Designing a minibinder for a family 2 glycosyltransferase

The target is a glycosyltransferase family 2 protein from Bacteroidota, possibly just one domain of it. The site includes a strand (I86 to L89), a loop (T91 to Y97) and the helical stretch that follows (P99 to M115).

Target sequence: MATYTLSYILTTYNKLPYLKQVLERLIAARQEDEEIVVADGGSKDGTAEYLQSLYAAGQIQQFISERDKGEAHGFNKCMLMAQGEIIKLITDDDAFYYPAIREAANFMIKILRLML

The starting binder has 92 residues: EEKIDPLKMTLFAMRNPNRKLALDIDFDGKTPKEAAEEARRAVREAARRNGLSEADLDDADLDEFARRLEELLREMLREIARRGLPPRLLRQ

Predicted structure:
Amino acid sequence: MATYTLSYILTTYNKLPYLKQVLERLIAARQEDEEIVVADGGSKDGTAEYLQSLYAAGQIQQFISERDKGEAHGFNKCMLMAQGEIIKLITDDDAFYYPAIREAANFMIKILRLML
Amino acid sequence: EEKIDPLKMTLFAMRNPNRKLALDIDFDGKTPKEAAEEARRAVREAARRNGLSEADLDDADLDEFARRLEELLREMLREIARRGLPPRLLRQ
């Protein structure tokens, strides 16, 4: 039923150089059963065009660019858009080791099966 | 004994929008063994909050999860030692 096992969600606003660093690493780590969802809060620095090019190339799976009310609003939009069974927030203060994230996500899926 | 600094693991399960499972673990300042035990405890607590008893979630499965996570965190630390700390370059 789920299209993806895991959705990585992130939000951005007027931080294109930083966004490029984050997305380049995430795209390189992404597996075919994983989704990348980006909410841009209406940036004026070329972010929407950058995201459109990644989407057209199939490197990210969903994005939205529109003025919003801040980081929490952006994450809420991503949560509603995400199609993964498990959602991983990508934030500025996280160190990312994707094999560990996947191990935790796989175990959460096991728990979800028990709840049904 | 090397400590993890910083690493957070925030995950949400959204398959059933009426019943949400959230896992929010802060590994900062912990060894891989300590972090894995924190993750084990956090998973048990999350399951309990969602109505799963100890009979529903096998301790052996939790032990295996903790063991696998500890090994992955040790591998992460080896990778950082070899290549540096790439995730911290994402912060401004």
């Amino acid at each position: 039923m789920a299209t993806y096992t895991l959705s990585y969600i992130l939000t951005t606003y007027n931080k294109l150089p930083y966004l490029k660093q984050v997305l380049e690493r995430l795209i390189a780590a992404r597996q075919e059963d994983e989704e990348i969802v980006v909410a841009d809060g209406g940036s004026k620095d070329g972010t929407a065009e950058y995201l459109q090019s990644l989407y057209a190339a199939g490197q990210i799976q969903q994005f939205i660019s529109e003025r919003d009310k801040g980081e929490a609003h952006g994450f809420n939009k991503c949560m509603l858009m995400a199609q993964g069974e498990i959602i991983k927030l990508i934030t500025d203060d996280d160190a990312f080791y994707y094999p560990a994230i996947r191990e935790a996500a796989n175990f959460m899926i096991k728990i979800l099966r028990l709840m049904l | 004994e090397e400590k993890i600094d910083p690493l957070k693991m925030t995950l949400f399960a959204m398959r059933n929008p009426n019943r949400k499972l959230a896992l929010d673990i802060d590994f900062d300042g912990k060894t891989p063994k300590e972090a894995a035990e924190e993750a084990r405890r956090a998973v048990r607590e999350a399951a309990r909050r969602n109505g799963l008893s100890e009979a529903d979630l096998d301790d052996a499965d939790l032990d295996e999860f903790a063991r696998r996570l500890e090994e992955l965190l040790r591998e992460m630390l080896r990778e950082i030692a070899r290549r540096g700390l790439p995730p911290r370059l994402l912060r401004q």

The binder's first strand pairs with the target's strand, while its second strand and two helices face the helical stretch. Each candidate makes changes to the incumbent, the best binder so far, and is compared with it. Every structure and outcome here is computed, and however reasonable it looks, none has been measured.

The first candidate combines L21D, in the second strand, with V43Q, in the first helix, and is far less likely to bind, by the model. In the incumbent, L21 rests against target M108, I111 and L112, and V43 against target F107. The candidate yields no reliable complex to inspect, but placing a charge and an amide against these hydrophobic side chains is probably costly.

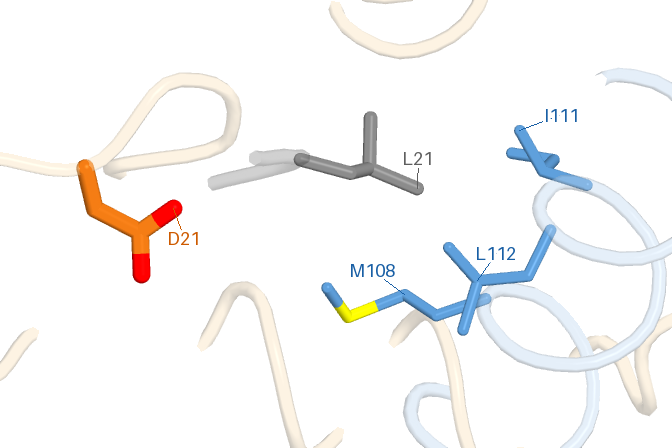
L21D overlaid on the earlier design's pose near target M108, I111 and L112, with the old side chain gray, the new one orange and target residues blue. Here and below, any dashes link polar atoms that lie close in one sampled model; the text counts only contacts that most of the models share.

Next come L7F, in the loop before the first strand, and T10N, within that strand. The pair is predicted to be beneficial. L7 touches only target A95, whereas the larger ring also reaches A100 and I101. N10 keeps the backbone hydrogen bond to target L89, adds contact with that residue and hydrogen-bonds to target K88. Either the extra nonpolar cover or the new polar bond could help, and both changes are carried forward.

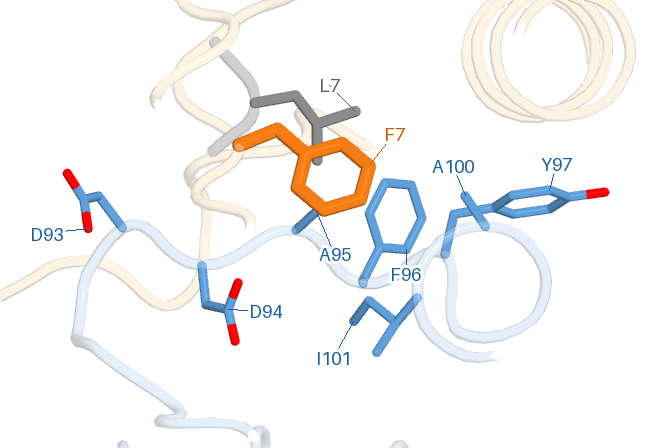
L7F beside target D93 to Y97, A100 and I101.

With L72I in the second helix and Q92L at the C terminus, the result is neutral by the score. Isoleucine meets the same target residues as leucine (Y97, P99, A100 and E103), as suits a conservative swap. Position 92 lets go of target Y18 and binder F7 slips from target A100 and I101, while binder R91 gains a salt bridge to target D94. The incumbent stays.

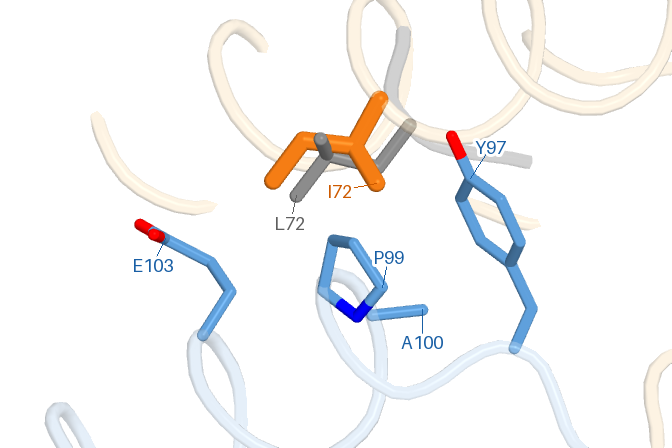
L72I with target Y97, P99, A100 and E103.

L69W, in the second helix, together with Q92E is predicted to be deleterious. L69 touches target A100; tryptophan hydrogen-bonds to that residue's backbone and spreads onto E103 and A104. The losses at binder positions 7 and 92 repeat those of the previous, neutral candidate, so the contacts leave the decline unexplained. The bulky ring may fit poorly, or the new charge may be unwelcome.

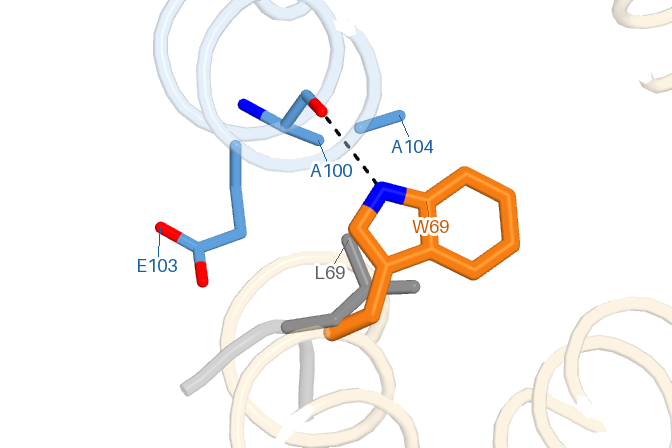
L69W with target A100, E103 and A104.

Pairing the reversion F7L with D61P, in the second helix, gives a candidate that is greatly inferior by the score. Leucine only grazes the target loop and no longer reaches A100 or I101. P61 still touches target F107 but gives up the aspartate's salt bridge to target K110. Proline also lacks the backbone NH that a helix relies on, so either change could do harm.

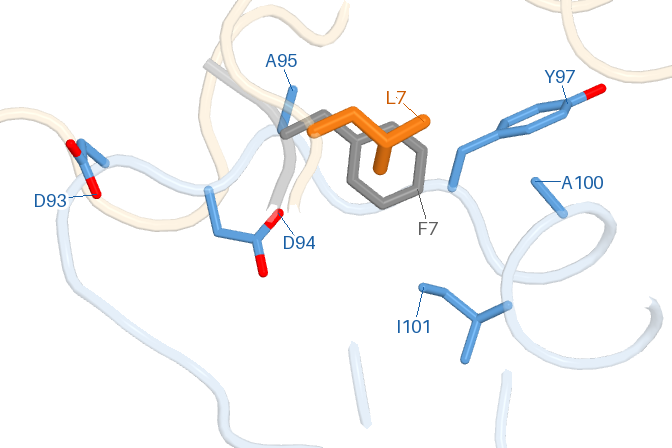
F7L near target D93, D94, A95, Y97, A100 and I101.

F12R, in the first strand, and V43F, in the first helix, make the design more likely to bind, by the model. R12 loses the ring's contact with target L89 but keeps the backbone hydrogen bond to I87. Where valine reaches only target F107, F43 also covers A104, M108 and I111. Fuller coverage of this nonpolar helix face is the likelier explanation, although neither change is tested alone. This candidate becomes the incumbent.

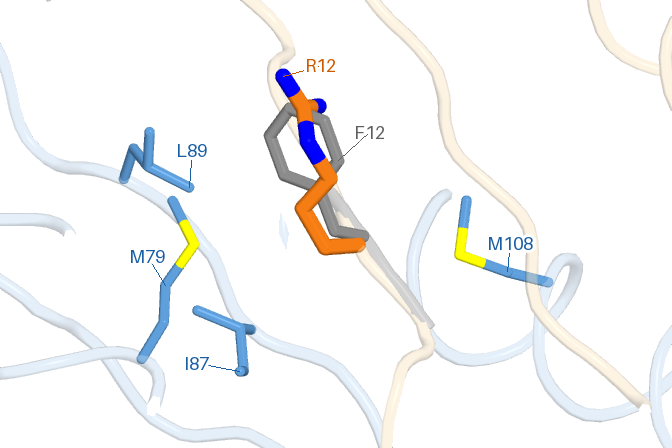
F12R with target M79, I87, L89 and M108.

P6G and M14R, in the loops at either end of the first strand, are together predicted to be neutral. Glycine keeps the backbone bond to target A95 but loses contact with D93. R14 trades methionine's contact with target M79 for hydrogen bonds to the backbone of Q83, G84 and E85, while binder R12 takes over M79. The added bonds bring no net gain, perhaps because water serves those groups equally well.

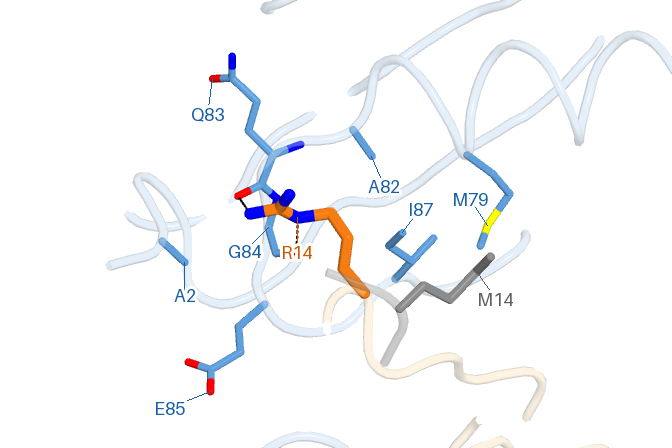
M14R among target A2, M79, A82 to E85, and I87.

A candidate with R19L, in the loop before the second strand, and D61P is much less likely to bind, by the model. Leucine touches target M115 just as arginine does, but P61 loses the salt bridge to target K110. The binder shifts its position, with F7 leaving target A100 and F43 leaving target A104. Two large declines now share D61P, which makes the proline the main suspect.

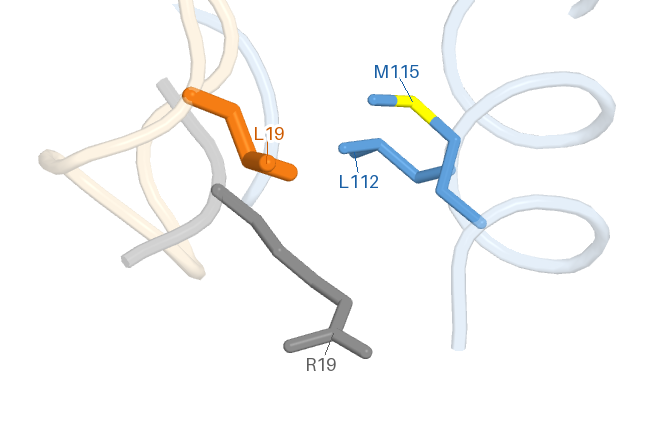
R19L near target L112 and M115, with the old binder overlaid on the new pose.

F65Y and E75D, both in the second helix, prove inferior by the score. Tyrosine keeps phenylalanine's contacts with target E103, A104 and F107, but its hydroxyl finds no hydrogen-bond partner on the target. The shorter D75 scarcely reaches target Y97, which glutamate lies against. An unsatisfied hydroxyl, a lost contact or both may be responsible.

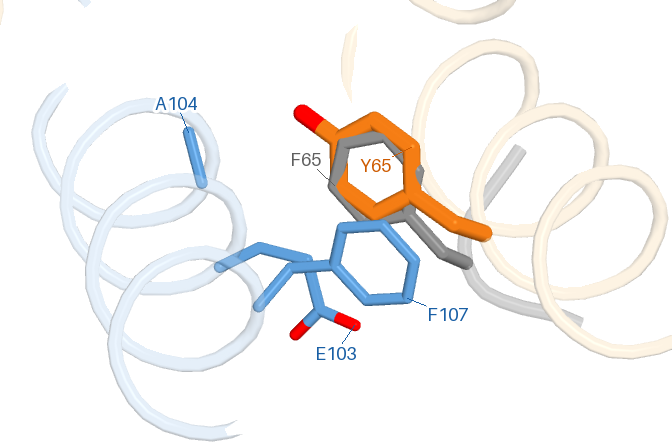
F65Y with target E103, A104 and F107.

The model finds P6K with L72W about as likely to bind as the incumbent. Lysine preserves proline's contact with target D93 and backbone bond to A95. W72 keeps target P99, A100 and E103, adds Y97 and hydrogen-bonds to E103, while binder F7 loses target A95. Position 72 appears to have room for a large side chain without clearly profiting from one.

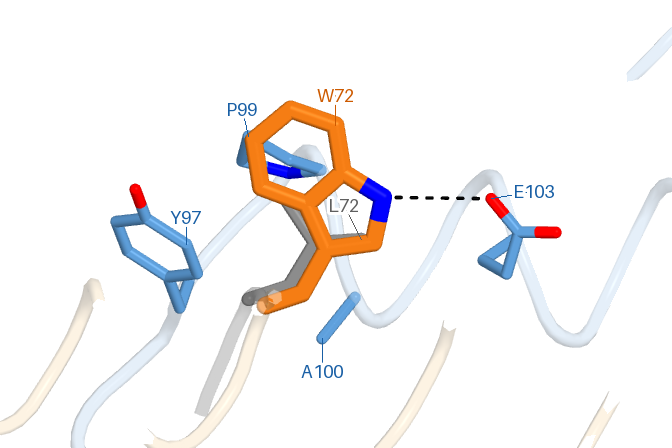
L72W with target Y97, P99, A100 and E103.

N50A, in the first helix, and P87N, in the C-terminal loop, leave the score essentially level. Alanine touches target M115 as asparagine does, which suggests that the amide is dispensable. N87 only brushes target R25, against which proline rests, and the nearby target loop. That contact seems to matter little.

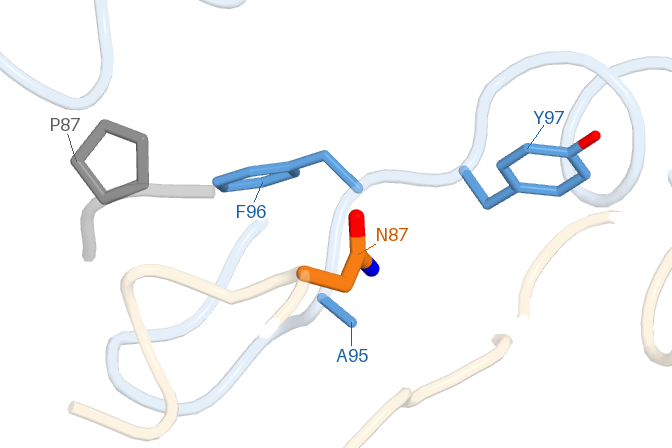
P87N near target A95, F96 and Y97, with the old binder overlaid on the new pose.

D61E, joined by R88E in the C-terminal loop, is predicted to be neutral. Glutamate preserves the salt bridge to target K110 and, unlike proline, suits a helix. R88 hardly reaches target D92 and E88 has no lasting partner, which may be why reversing that charge is tolerated.

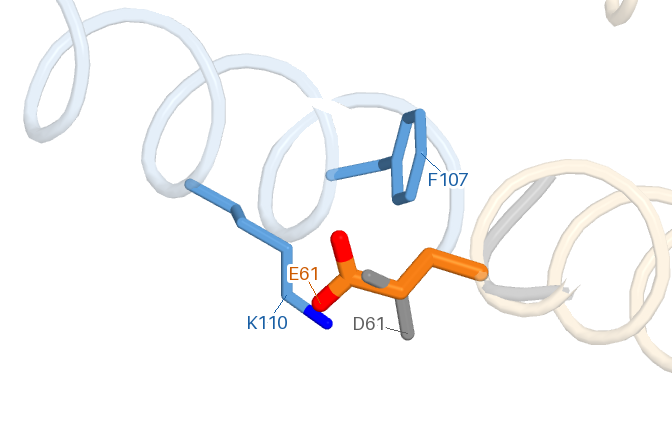
D61E with target F107 and K110.

Combining N10F in the first strand with M76D in the second helix is predicted to be strongly deleterious. No dependable complex emerges, so only the old contacts offer clues. Phenylalanine cannot make asparagine's side-chain hydrogen bond to target K88, and aspartate puts a charge where methionine lies against target Y97.

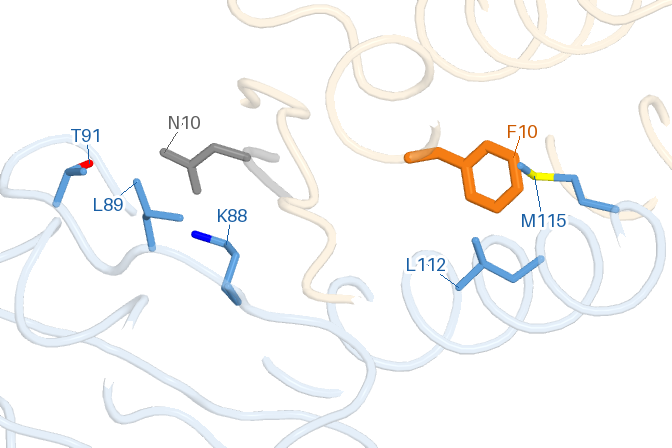
N10F overlaid on the earlier design's pose near target K88, L89, T91, L112 and M115.

R15A, in the loop after the first strand, with N50H is neither superior nor inferior by the score. Alanine gives up arginine's hydrogen bond to the backbone of target A82 and its contact with Q83, apparently at little cost. Histidine, like asparagine and alanine, touches target M115, so position 50 looks permissive.

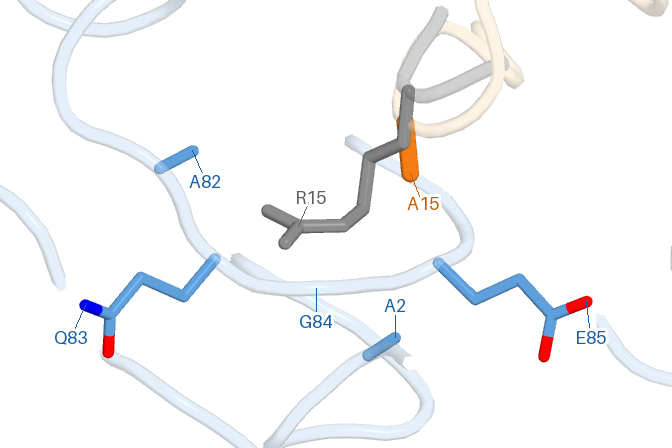
R15A near target A2 and A82 to E85.

L21N and M76Q make binding far less likely, by the model. N21 largely withdraws from the patch of target M108, I111 and L112 that leucine covers, whereas Q76 still lies against target Y97. As with L21D, a polar side chain seems a poor match for that patch, though a cost from Q76 cannot be excluded.

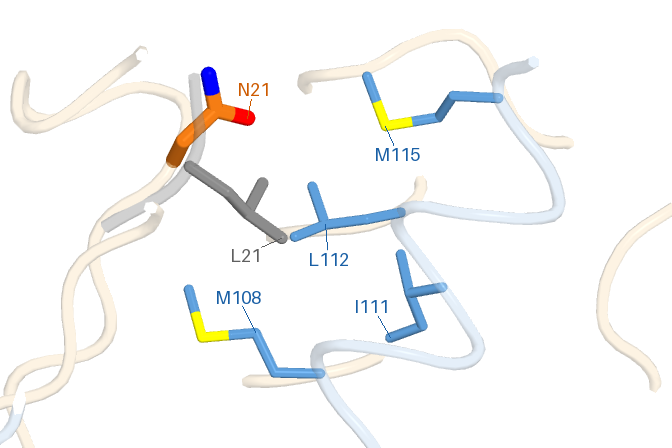
L21N near target M108, I111, L112 and M115.

When F7L accompanies R15A, the prediction is deleterious. Leucine settles against target F96 and Y97, abandoning A95, A100, I101 and the backbone bond to D93. A15 again makes only faint contact. Because R15A was tolerated alongside N50H, the loss of the ring at position 7 is the more probable cause.

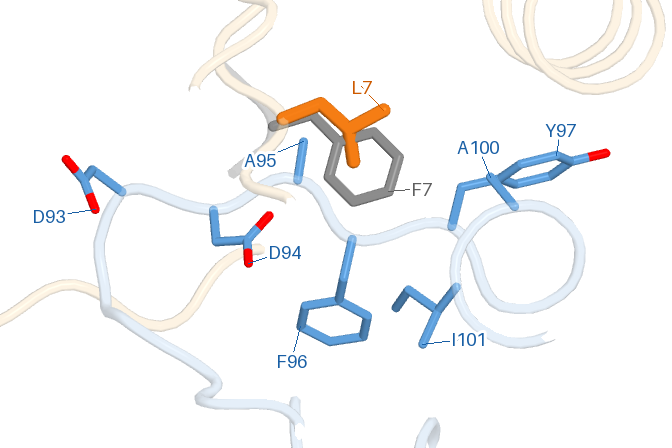
F7L beside target D93 to Y97, A100 and I101.

R12P, in the first strand, with M76D is markedly inferior by the score. Proline has no backbone NH to donate, and the strand's hydrogen bond to target I87 disappears. D76 still touches target Y97, but the binder moves and its F7 loses target A95, A100 and I101. Broken strand pairing is a plausible cause, yet M76D has now figured in two large declines.

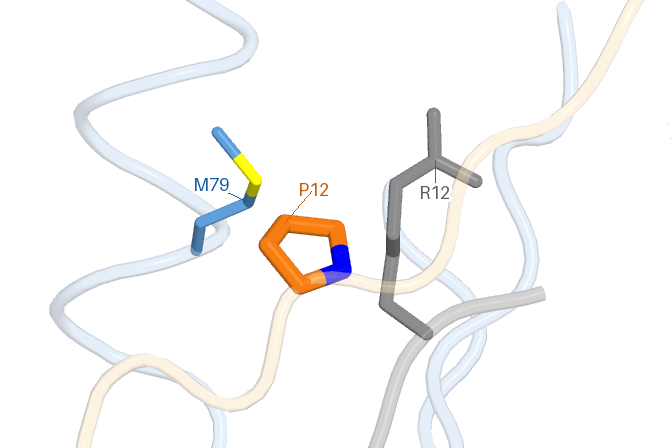
R12P near target M79, with the old binder overlaid on the new pose.

P6F, with L90H in the C-terminal loop, is predicted to have no appreciable effect. F6 keeps contact with target D93 but loses the backbone bond to A95. H90 leaves target K15 and Y18, which leucine touches, and only skims D92. Both positions appear peripheral.

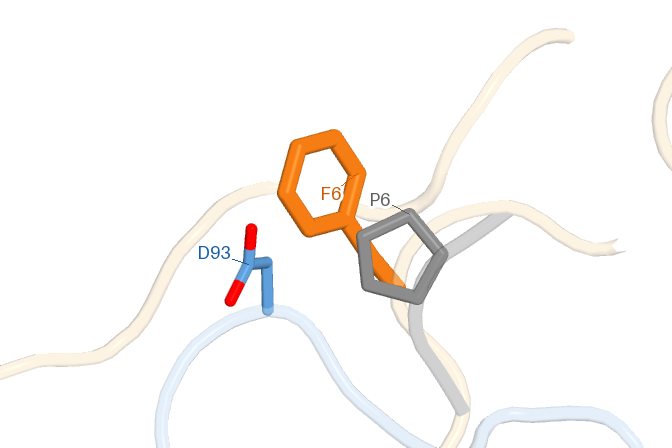
P6F beside target D93.

The best design overall carries L7F, T10N, F12R and V43F. It is more likely to bind than the starting design, by the model, and its interface is predicted with confidence.

Final sequence: EEKIDPFKMNLRAMRNPNRKLALDIDFDGKTPKEAAEEARRAFREAARRNGLSEADLDDADLDEFARRLEELLREMLREIARRGLPPRLLRQ

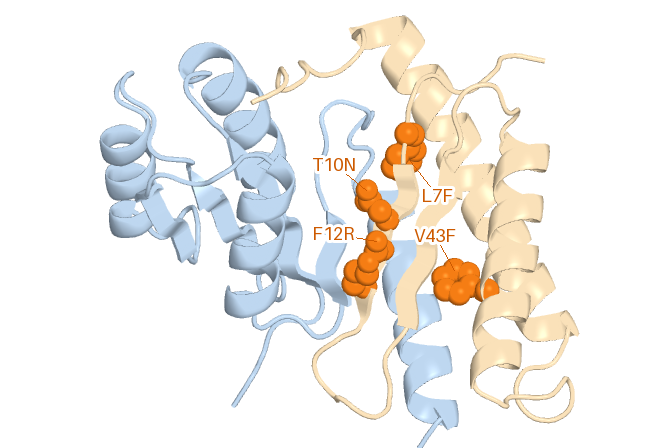
The final complex, with the target pale blue, the binder pale orange and the side chains that differ from the start as orange spheres.

For this target, the predictions favor a binder strand that pairs with target I87 and L89, alongside hydrophobic cover for the helical stretch. The favored binder has phenylalanine at 7 against target A95, A100 and I101, leucine at 21 against M108, I111 and L112, and phenylalanine at 43 against A104, F107, M108 and I111. They also favor an acidic residue at 61 facing target K110, and retaining the binder's N10, F65, L69, E75 and M76, though paired changes leave individual contributions uncertain. Binder positions 6, 15, 50, 72, 87, 88 and 90 appear tolerant. The changes to avoid, by the model, are proline at 12 or 61, polar side chains at 21, 43 or 76, and shrinking position 7 back to leucine.